# Case Study: Antibody Recognition of an Aromatic Sheet Face on a Carbohydrate-Binding Protein

The surface in question is one face of a β-sheet, rich in aromatic side chains and bordered by loops of small residues. It belongs to a carbohydrate-binding protein from a Bacillota bacterium, and the sequence shown may be one domain of it. The binder is an antibody Fv, a VH paired with a VL. No design here was made or assayed; every structure and every effect on binding is computed.

Target sequence: MDSVTPPKESIFKGDGVLVTPTPITAGEEVQVWYAGSLAKSGARQVFLHYGVGPGAWQQVRDIPMTQSSPSVWTCTIRAASGGRLEMCFHDGAGNWDNNFGKNWSYTIHTGLRQ

Starting design: VH: QVQLQESGPGLVKPSETLSLTCTVSGGSSSSTVHGDGWIRQPPGKGLEWIGSIFPSGFALYNPSLKSRVTISVDTSKNQFSLKMNSMTAADTAVYYCARSEFSPNFKIVSRDNPKFDYWGQGTLVTVSS VL: QSALTQPPSVSGAPGQRVAISCTGSSANFGAGKRVHWYQQLPRTAPKLLIYGNNNRVSGVPDRFSGSQSGTSASLVITGLQPEDEADYFCQSFDSSLYAQVFGTGTKVTVL

Backbone model:
Amino acid sequence: MDSVTPPKESIFKGDGVLVTPTPITAGEEVQVWYAGSLAKSGARQVFLHYGVGPGAWQQVRDIPMTQSSPSVWTCTIRAASGGRLEMCFHDGAGNWDNNFGKNWSYTIHTGLRQ
Amino acid sequence: QVQLQESGPGLVKPSETLSLTCTVSGGSSSSTVHGDGWIRQPPGKGLEWIGSIFPSGFALYNPSLKSRVTISVDTSKNQFSLKMNSMTAADTAVYYCARSEFSPNFKIVSRDNPKFDYWGQGTLVTVSS
Amino acid sequence: QSALTQPPSVSGAPGQRVAISCTGSSANFGAGKRVHWYQQLPRTAPKLLIYGNNNRVSGVPDRFSGSQSGTSASLVITGLQPEDEADYFCQSFDSSLYAQVFGTGTKVTVL
């Protein structure tokens, strides 16, 4: 686990997800924090299901998250080379949190130093 | 389409272990997320979920049965199985295997909780001497 | 005791409307979990009929509809047909048990 301290619950406004840092830079690590409906329902494990959009998700991965507090889960991922980071969550038991069908989507900025 | 077929003995002696296998044929694309489960129905009675297993290898069991149930998967044979120890007459039932499927493109996944999209035809298991 | 309760039976004449209730709790669809419905024709396996409270599976006639509010869910059959005679089960996920749960089942009889 690459995080030090979980964000306070007040930061998880609305949808229960925080991605840091934002804006997301291509190729860099980002921390994903989850305190949404699965965590509130007492899920015993949470997985991040993510890929590259827009449209049909590419390079789809499914990774376990680490519980950093009773109500907060986290993991670290490396941002793709561009496109959009698309995410949803599940508990490994078939329950999904897909933000009421909207998912979570963030622009991956290519911000090239070149 | 996905097809499921249960196989195993129809008669089990009291205190012995039931072993059933479900063979899955036909198929979703590799982009589909699924879970596989066992459900039983005593004659003339309702449906009882026994447990499910998911691609991660994580299995979830009905708390009332957990102590004597194991579900496992053999991906090389497209099979998953049920072991249930210490069978009694109360365990006489039709045993179904079933599959839950999620959105094939992962863009819009199933909301909240799984549904059982595909069912085997069931196999009657009688517990009797 | 089942987490989801249904009446044991309902009946109606052809062409009539019947409603099948499913009572849950704050541990399942009272807290936002979805309700799914299955039809089981005599001596056959169950099949998925309605999912996500109110979505019909492809091929299911529009005389079948579902709804959910609070701890109550309903499957309604309008224009009842002889082939609708079957057992019907609701299903959801219970967060307290952390388990899939089926309703007690309702036999629909066409008079």

Numbering runs sequentially along each chain. The target's strands supply Gln45, Phe47, His49, Asp62, Cys88, His90, Asn95, Trp96 and Asp97. Its loops add Gly42, Ala43, Arg44, Trp57, Asp91, Gly92, Ala93, Gly94, Asn98 and Phe100. The starting design has no reliably modelled placement on this surface, so its contacts cannot be read. Each trial alters the running best, which begins as the starting design.

## 1. Trial 1: VH Val33→Asn / VL Tyr98→Lys

The mutations are Val33→Asn in CDR-H1 of VH and Tyr98→Lys in CDR-L3 of VL. Together they are predicted to weaken binding, and the starting design remains the running best. One replaces a hydrophobic side chain with a polar amide, the other an aromatic ring with a positive charge. Neither the old nor the new complex is placed with confidence, so contacts cannot explain the result or divide it between the two.

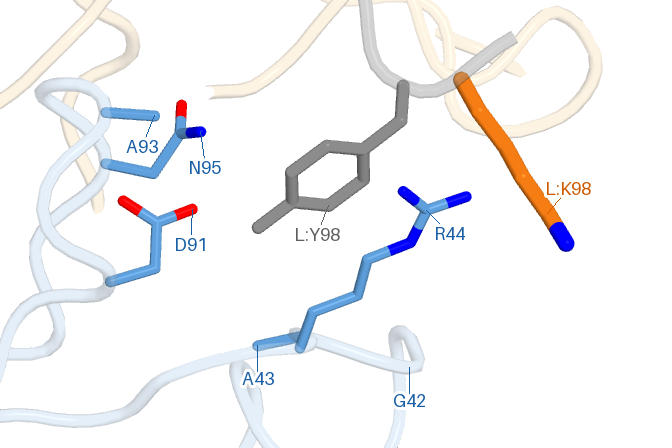
Close-up of VL Tyr98→Lys, with the old side chain in gray, the new one in orange and target residues Gly42, Ala43, Arg44, Asp91, Ala93 and Asn95 in blue. Only one of the repeated predictions is pictured each time, with dashes for its possible hydrogen bonds; the text goes by what most predictions agree on, which may be fewer bonds.

## 2. Trial 2: VH Val33→Ile / Asp112→Gln

Val33→Ile in CDR-H1 is paired with Asp112→Gln in CDR-H3, both in VH. The pair is expected to enhance affinity, and both mutations are carried forward. A placement can now be read: Ile33 packs against the target's His49 and Trp96, while Gln112 forms a backbone-to-backbone hydrogen bond with Trp96. A plausible reason is that the larger hydrophobic side chain at position 33 suits an aromatic surface. The share owed to Gln112, which also removes a negative charge, is unknown.

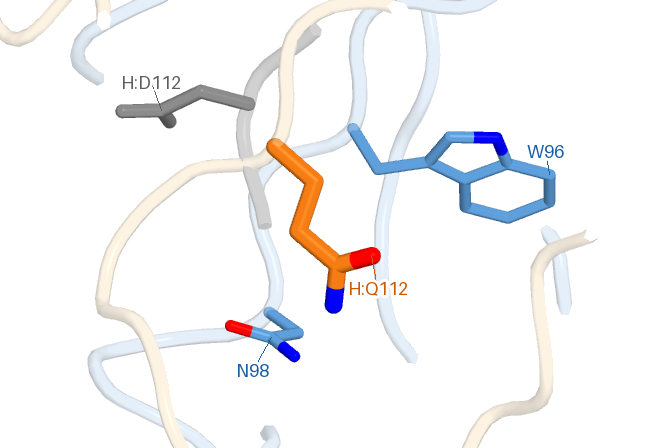
Close-up of VH Asp112→Gln, with target residues Trp96 and Asn98.

## 3. Trial 3: VH Phe102→Met / Ser110→Thr / VL Phe93→Leu

Two mutations fall in CDR-H3, Phe102→Met and Ser110→Thr, and one in CDR-L3, Phe93→Leu. The combination is predicted to weaken binding greatly, so the running best stands. In it, VH Phe102 packs on the target's Trp96, and Ser110 both packs on Phe100 and pairs with it backbone to backbone. VL Phe93 lies against Asn95. The variant has no dependable placement. Losing two aromatic rings may contribute, though the three changes cannot be separated.

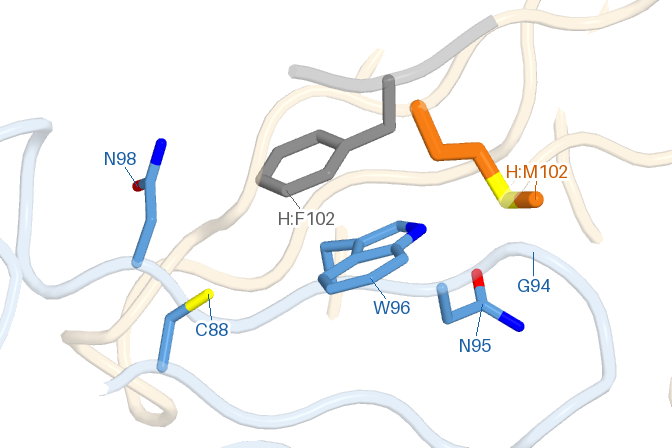
Close-up of VH Phe102→Met, the variant laid onto the earlier design's pose, with target residues Cys88, Gly94, Asn95, Trp96 and Asn98.

## 4. Trial 4: VH Ser110→Tyr / Asn113→Leu

Both mutations are in CDR-H3 of VH: Ser110→Tyr and Asn113→Leu. They are expected to reduce affinity severely, and neither is kept. Ser110 starts out packed on the target's Phe100, with a backbone-to-backbone hydrogen bond to the same residue; Asn113 makes only slight contact with Gly94 and Asn95. After the change the model no longer commits to a pose. Tyrosine is far bulkier than serine and may not fit so close to Phe100, but leucine at 113 could also be responsible.

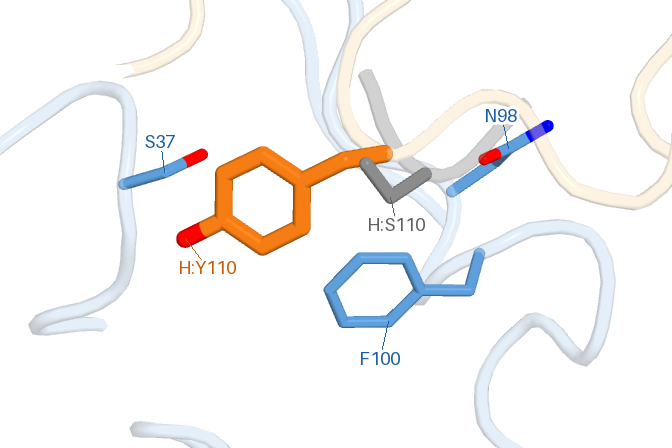
Close-up of VH Ser110→Tyr, with target residues Ser37, Asn98 and Phe100.

## 5. Trial 5: VH Pro114→Lys / VL Phe93→Pro

Here Pro114→Lys, late in CDR-H3, joins Phe93→Pro in CDR-L3. Binding is predicted to weaken sharply, leaving the running best unchanged. Before the change, VH Pro114 packs on the target's Gly94 and VL Phe93 on the neighboring Asn95. Afterwards neither contact can be confirmed, because the pose is uncertain. Both sites lose a hydrophobic side chain that was in contact, one of them to a charged residue, which probably costs packing. Which loss matters more is not resolved.

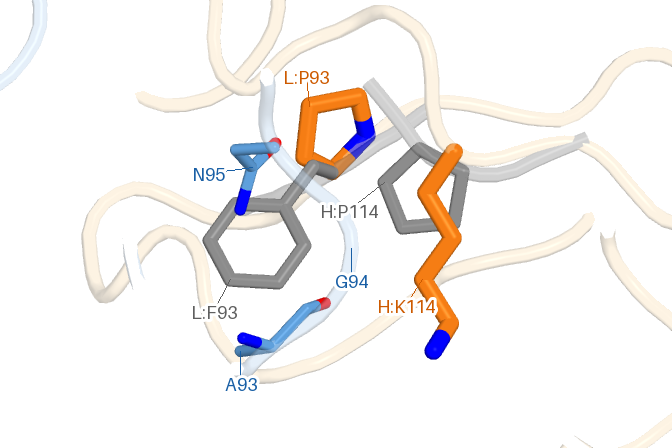
Close-up of VH Pro114→Lys and VL Phe93→Pro, the variant laid onto the earlier design's pose, with target residues Ala93, Gly94 and Asn95.

## 6. Trial 6: VH Pro104→Phe / Val109→Leu / Pro114→His

CDR-H3 takes three mutations at once: Pro104→Phe, Val109→Leu and Pro114→His. The set is expected to reduce affinity by a large margin and is discarded. In the running best, Pro104 packs on the target's Trp57 and its backbone hydrogen-bonds to Asn103. Val109 lightly grazes Asn98, Phe100 and Gly101, and Pro114 rests on Gly94. The new loop is not placed confidently. All three side chains grow, so crowding is a possible cause, but no single change can be blamed.

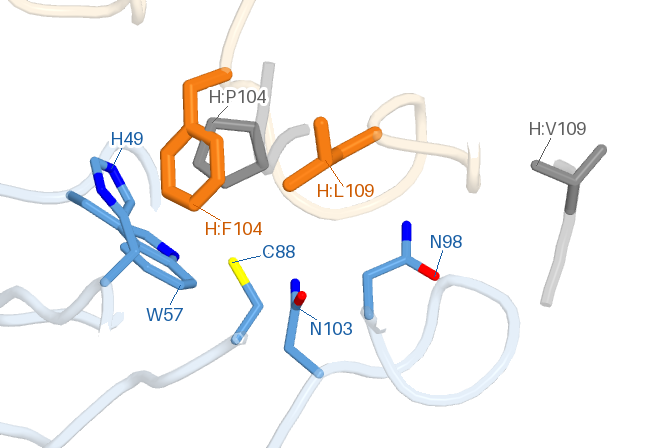
Close-up of VH Pro104→Phe and Val109→Leu, with target residues His49, Trp57, Cys88, Asn98 and Asn103.

## 7. Trial 7: VH Lys107→Thr / Ser110→Leu

Again in CDR-H3, Lys107→Thr is combined with Ser110→Leu. The prediction is much weaker binding, and the running best carries on as before. Lys107 had packed on the target's Gly101, while Ser110 had engaged Phe100 through packing and a backbone-to-backbone hydrogen bond. Neither interaction survives in a form the model supports. Leucine is larger than serine and lacks its hydroxyl, either of which may disturb this spot; the loss of Lys107 remains an alternative explanation.

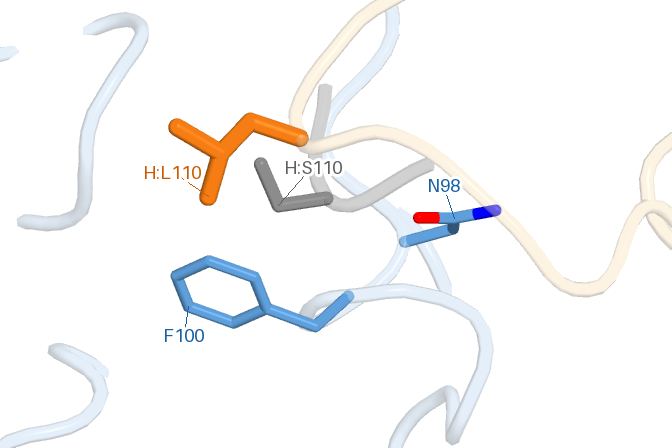
Close-up of VH Ser110→Leu, with target residues Asn98 and Phe100.

## 8. Trial 8: VH Thr32→Ser / Phe54→Ile

Thr32→Ser in CDR-H1 accompanies Phe54→Ile in CDR-H2. This pair is predicted to strengthen binding, and both mutations enter the running best. Position 32 has no lasting target contact before or after. At 54, phenylalanine packs on the target's Gly92, Ala93 and Gly94, whereas isoleucine packs on Phe47 and Gly92. Elsewhere, VH Phe58 gains Gly92 and VL Tyr98 gains Asp91, but the Gln112 hydrogen bond to Trp96 and VL Phe93's packing on Asn95 disappear. With gains and losses mixed, the contacts do not settle the cause.

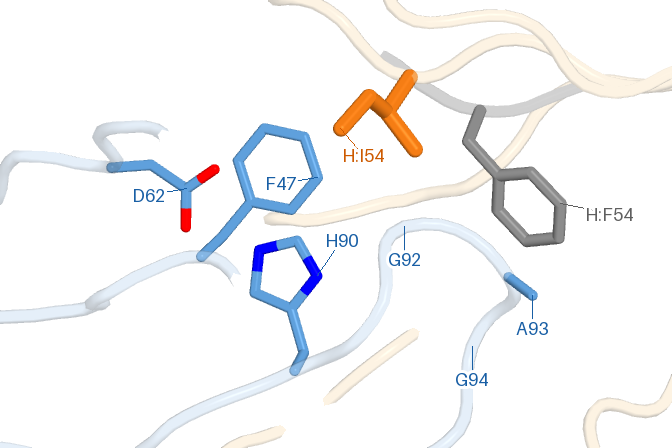
Close-up of VH Phe54→Ile, with target residues Phe47, Asp62, His90, Gly92, Ala93 and Gly94.

## 9. Trial 9: VH Ile54→Leu / Phe102→Pro / Pro114→Ala

One mutation is in CDR-H2, Ile54→Leu, and two are in CDR-H3, Phe102→Pro and Pro114→Ala. Jointly they are expected to reduce affinity strongly, so none is retained. The running best has Ile54 against the target's Phe47 and Gly92, Phe102 against Gly94 and Trp96, and Pro114 against Gly94. The variant yields no trustworthy pose. Removing the aromatic ring at 102 is a likely contributor given its Trp96 contact, but the trial does not isolate it.

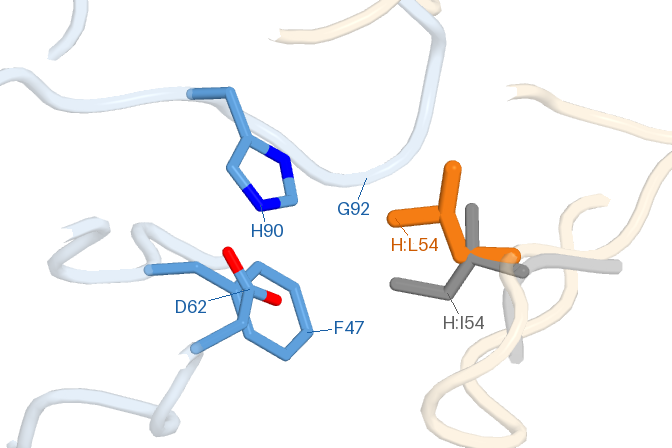
Close-up of VH Ile54→Leu, the variant laid onto the earlier design's pose, with target residues Phe47, Asp62, His90 and Gly92.

## 10. Trial 10: VH Ile33→Pro / VL Phe93→Gln

Ile33→Pro in CDR-H1 is tried with Phe93→Gln in CDR-L3. Binding is predicted to weaken, and the running best is retained. Pro33 still packs on the target's His49 and Trp96 but loses Asp62. VL Gln93 exchanges packing on Ala93 for side-chain hydrogen bonds to that residue's backbone and to Asn95, and VL Lys33 also gains a hydrogen bond to Asn95. Meanwhile VH Ile54 leaves Gly92, and VL Tyr98 shifts from Ala43 to Ala93, giving up its hydrogen bond to Asp91. The added polar contacts apparently do not repay the lost ones.

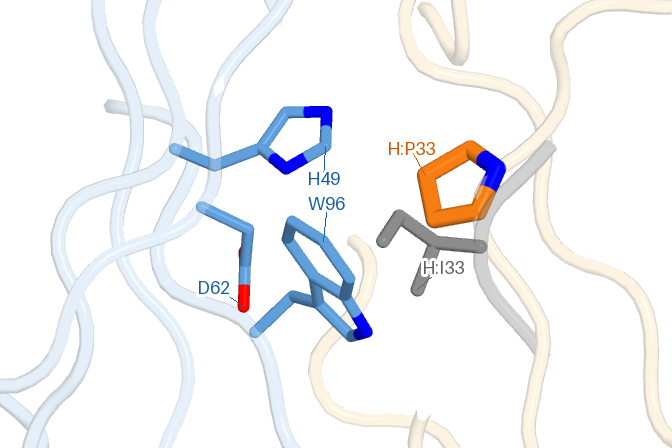
Close-up of VH Ile33→Pro, with target residues His49, Asp62 and Trp96.

## 11. Trial 11: VH Ser56→Asp / Leu60→Ser / VL Phe93→Leu

CDR-H2 receives Ser56→Asp and Leu60→Ser, and CDR-L3 receives Phe93→Leu. The trio is expected to reduce affinity heavily; the running best is untouched. Originally VH Ser56 just reaches the target's Phe47, while VH Leu60 and VL Phe93 both pack on Ala93. No confident placement remains afterwards. A charge near Phe47 and a small polar side chain facing Ala93 both suit a hydrophobic patch poorly, which may explain the fall, though the VL change is entangled with them.

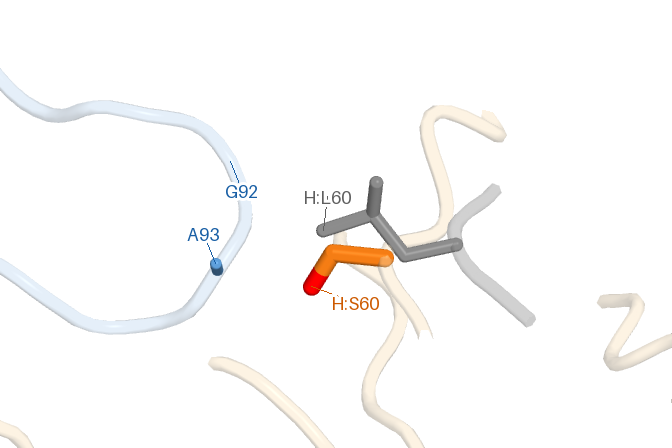
Close-up of VH Leu60→Ser, with target residues Gly92 and Ala93.

## 12. Trial 12: VH Pro104→Ile / Asn105→Gly / Asn113→Gly

Three CDR-H3 residues change together: Pro104→Ile, Asn105→Gly and Asn113→Gly. They are predicted to strengthen binding, and all three are carried forward. Yet contacts are lost. Pro104 had packed on the target's His49 and made a backbone hydrogen bond to Asn98, and Asn105 had brushed Asn103; their replacements touch nothing steadily. Gly113 keeps a slight contact with Asn95 and adds one with Gly94. The listed contacts therefore do not explain the gain.

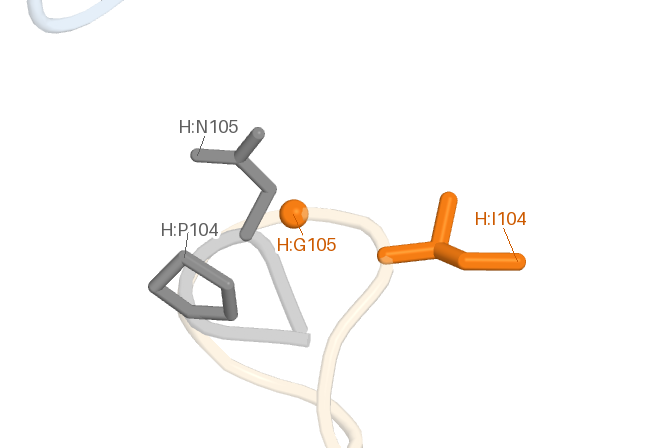
Close-up of VH Pro104→Ile and Asn105→Gly, the old binder laid onto the new pose, with no target residue close enough to be drawn.

## 13. Trial 13: VH Ser110→Gly / Gly113→Leu

Ser110→Gly and Gly113→Leu are both in CDR-H3. Together they are expected to reduce affinity greatly, and the running best stays in place. Ser110 had packed on the target's Trp96 and hydrogen-bonded to Asn98; Gly110 only skims Asn98 and Gly101. Leu113 keeps a faint contact with Gly94 but not Asn95. Ile104 gains packing on His49, while Pro114 loses Ala93. Glycine has no side chain to pack, which probably accounts for part of the loss at 110.

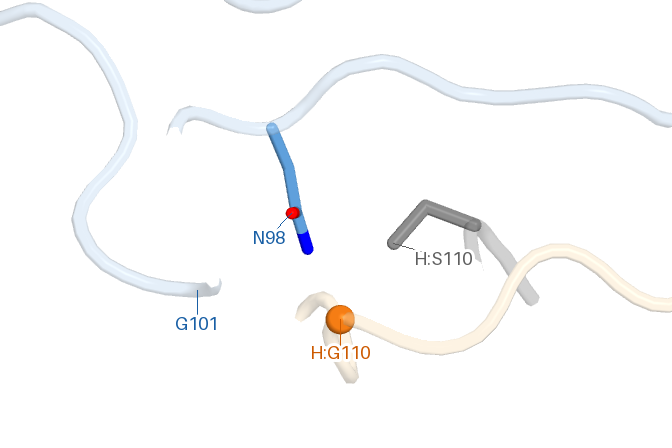
Close-up of VH Ser110→Gly, the old binder laid onto the new pose, with target residues Asn98 and Gly101.

## 14. Trial 14: VH Pro114→Asn / VL Phe93→Asn / Tyr98→Asn

Asparagine replaces three residues: Pro114 in CDR-H3, and Phe93 and Tyr98 in CDR-L3. The predicted result is a severe weakening of binding, and nothing is adopted. Beforehand, VH Pro114 packs on the target's Ala93 and Gly94, and VL Phe93 on Ala93. VL Tyr98 packs on Gly42, Ala43 and Asp91 and hydrogen-bonds to Asp91. The variant's pose is unreliable. Three packing side chains give way to small polar ones, a likely but undivided cause.

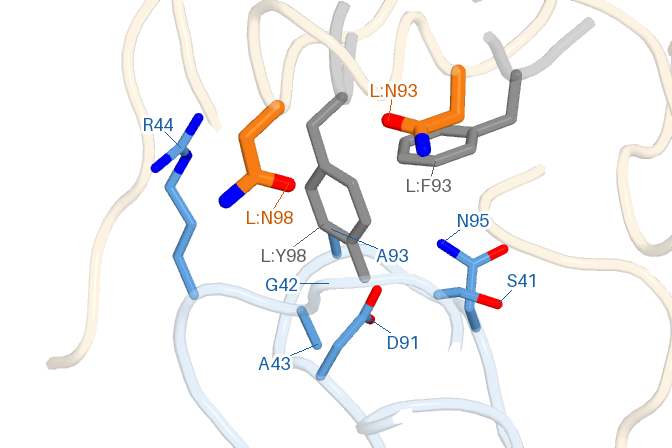
Close-up of VL Tyr98→Asn and Phe93→Asn, with target residues Ser41, Gly42, Ala43, Arg44, Asp91, Ala93 and Asn95.

## 15. Trial 15: VH Phe58→Ile / Phe102→Leu

Phe58→Ile in CDR-H2 and Phe102→Leu in CDR-H3 each swap an aromatic ring for an aliphatic side chain. Affinity is expected to drop markedly, so the running best is kept. Here the new contacts are visible. Ile58 holds the target's Phe47 but loses Gln45 and Gly92; Leu102 holds Gly94 and Trp96 but loses Ala93. Hydrophobicity is preserved at both positions, so the smaller reach of the new side chains, or the missing rings, is the probable reason.

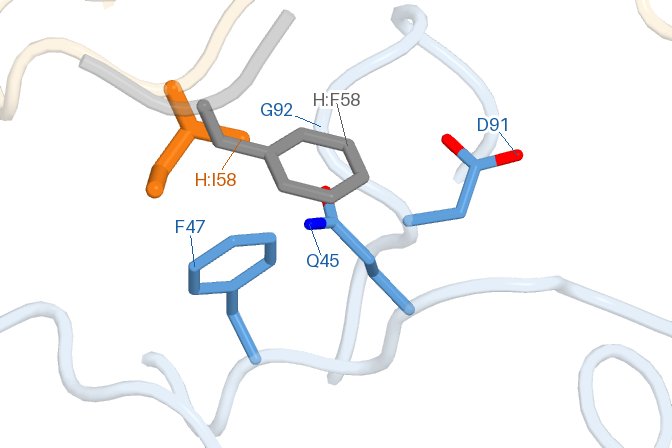
Close-up of VH Phe58→Ile, with target residues Gln45, Phe47, Asp91 and Gly92.

## 16. Trial 16: VH Gly35→Leu / Phe58→Tyr / Lys107→Arg

One mutation enters each VH loop: Gly35→Leu in CDR-H1, Phe58→Tyr in CDR-H2 and Lys107→Arg in CDR-H3. The set is predicted to strengthen binding, and all three join the running best. Leu35 packs on the target's Ala93, where glycine had no steady contact. Tyr58 keeps the packing of Phe58 on Gln45, Phe47 and Gly92. Arg107 loses a marginal touch on Asn98, but the backbone of nearby Ile108 now hydrogen-bonds to that residue. The new hydrophobic contact at 35 may help, though its share is not isolated.

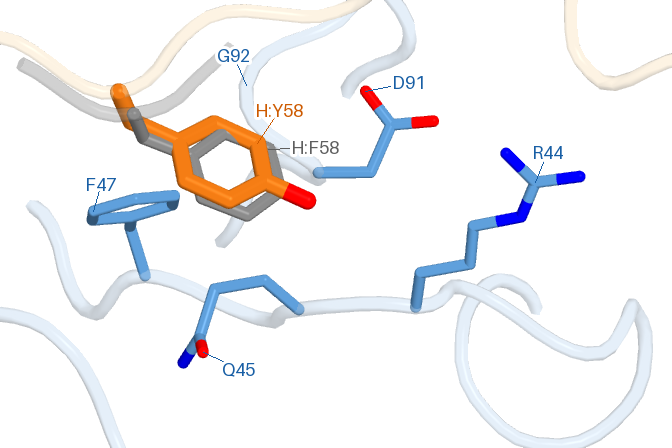
Close-up of VH Phe58→Tyr, with target residues Arg44, Gln45, Phe47, Asp91 and Gly92.

## 17. Trial 17: VH Ile54→Ser / Tyr58→Phe / VL Tyr98→Asn

CDR-H2 carries Ile54→Ser and Tyr58→Phe, and CDR-L3 carries Tyr98→Asn. The combination is expected to reduce affinity profoundly, and the running best is unchanged. Ser54 loses the target's Phe47 and Gly92 altogether. Phe58 keeps all three partners of Tyr58. VL Asn98 still packs on Arg44 but loses Ala43 and the hydrogen bond to Asp91. The visible losses thus lie at VH 54 and VL 98, where smaller polar side chains probably pack less well.

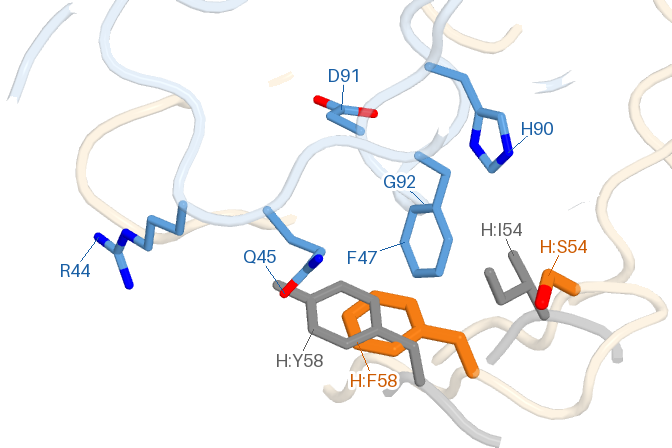
Close-up of VH Tyr58→Phe and Ile54→Ser, with target residues Arg44, Gln45, Phe47, His90, Asp91 and Gly92.

## The overall best design

The design from trial 16 is the overall best. It is predicted to bind far more strongly than the starting design, and its modelled interface is confident.

Final design: VH: QVQLQESGPGLVKPSETLSLTCTVSGGSSSSSIHLDGWIRQPPGKGLEWIGSIIPSGYALYNPSLKSRVTISVDTSKNQFSLKMNSMTAADTAVYYCARSEFSIGFRIVSRQGPKFDYWGQGTLVTVSS VL: QSALTQPPSVSGAPGQRVAISCTGSSANFGAGKRVHWYQQLPRTAPKLLIYGNNNRVSGVPDRFSGSQSGTSASLVITGLQPEDEADYFCQSFDSSLYAQVFGTGTKVTVL

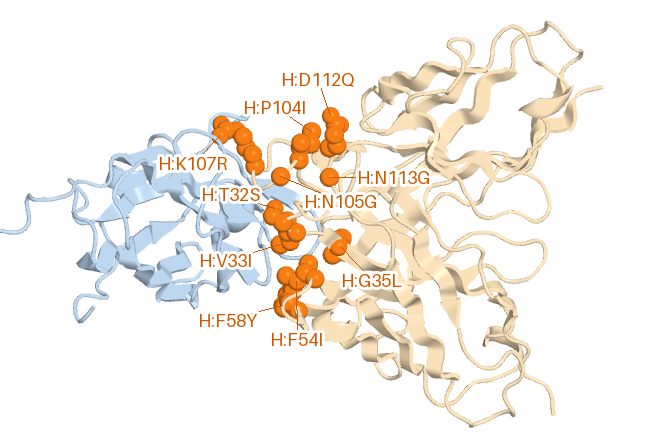
The whole final complex, with the target in pale blue, the binder in pale orange and the side chains that differ from the start as orange spheres.

## What this target wants from a binder

The predictions favor a largely hydrophobic and aromatic surface, with a few well-placed hydrogen bonds. Because every trial combines mutations, these lessons are tendencies, not proofs.

In VH, position 33 appears to want a branched aliphatic side chain: isoleucine packs on the target's His49, His90 and Trp96, while trials with asparagine or proline fare worse. Leu35 and Leu60 both meet Ala93. Position 54 favors isoleucine against Phe47 and Gly92, and leucine or serine there accompanies large predicted losses. Position 58 calls for an aromatic ring; tyrosine and phenylalanine make the same contacts, so the value of the hydroxyl is unresolved.

In CDR-H3, Phe102 serves Gly94 and Trp96, and methionine, proline and leucine all appear in much weaker predicted designs. Ser110 is best left alone, since larger residues and glycine alike coincide with losses. Pro114 belongs against Gly94, with lysine, histidine, alanine and asparagine all faring badly in combination. Ile108 adds packing on Cys88 and Trp96 and a backbone hydrogen bond to Asn98.

In VL, Phe93 covers Ala93 and Asn95, and no replacement tried there appears in an improved design. Tyr98 packs on Ala43 and Arg44 and hydrogen-bonds to Asp91; neither lysine nor asparagine appears to substitute for it.

What to avoid, then, is polar or charged side chains facing the Phe47, Ala93 and Trp96 region, and the loss of aromatic rings at VH 58, VH 102, VL 93 and VL 98. One feature remains untested: VH framework Lys66 sits near the target's Arg44, a pairing of like charges that may be unfavorable.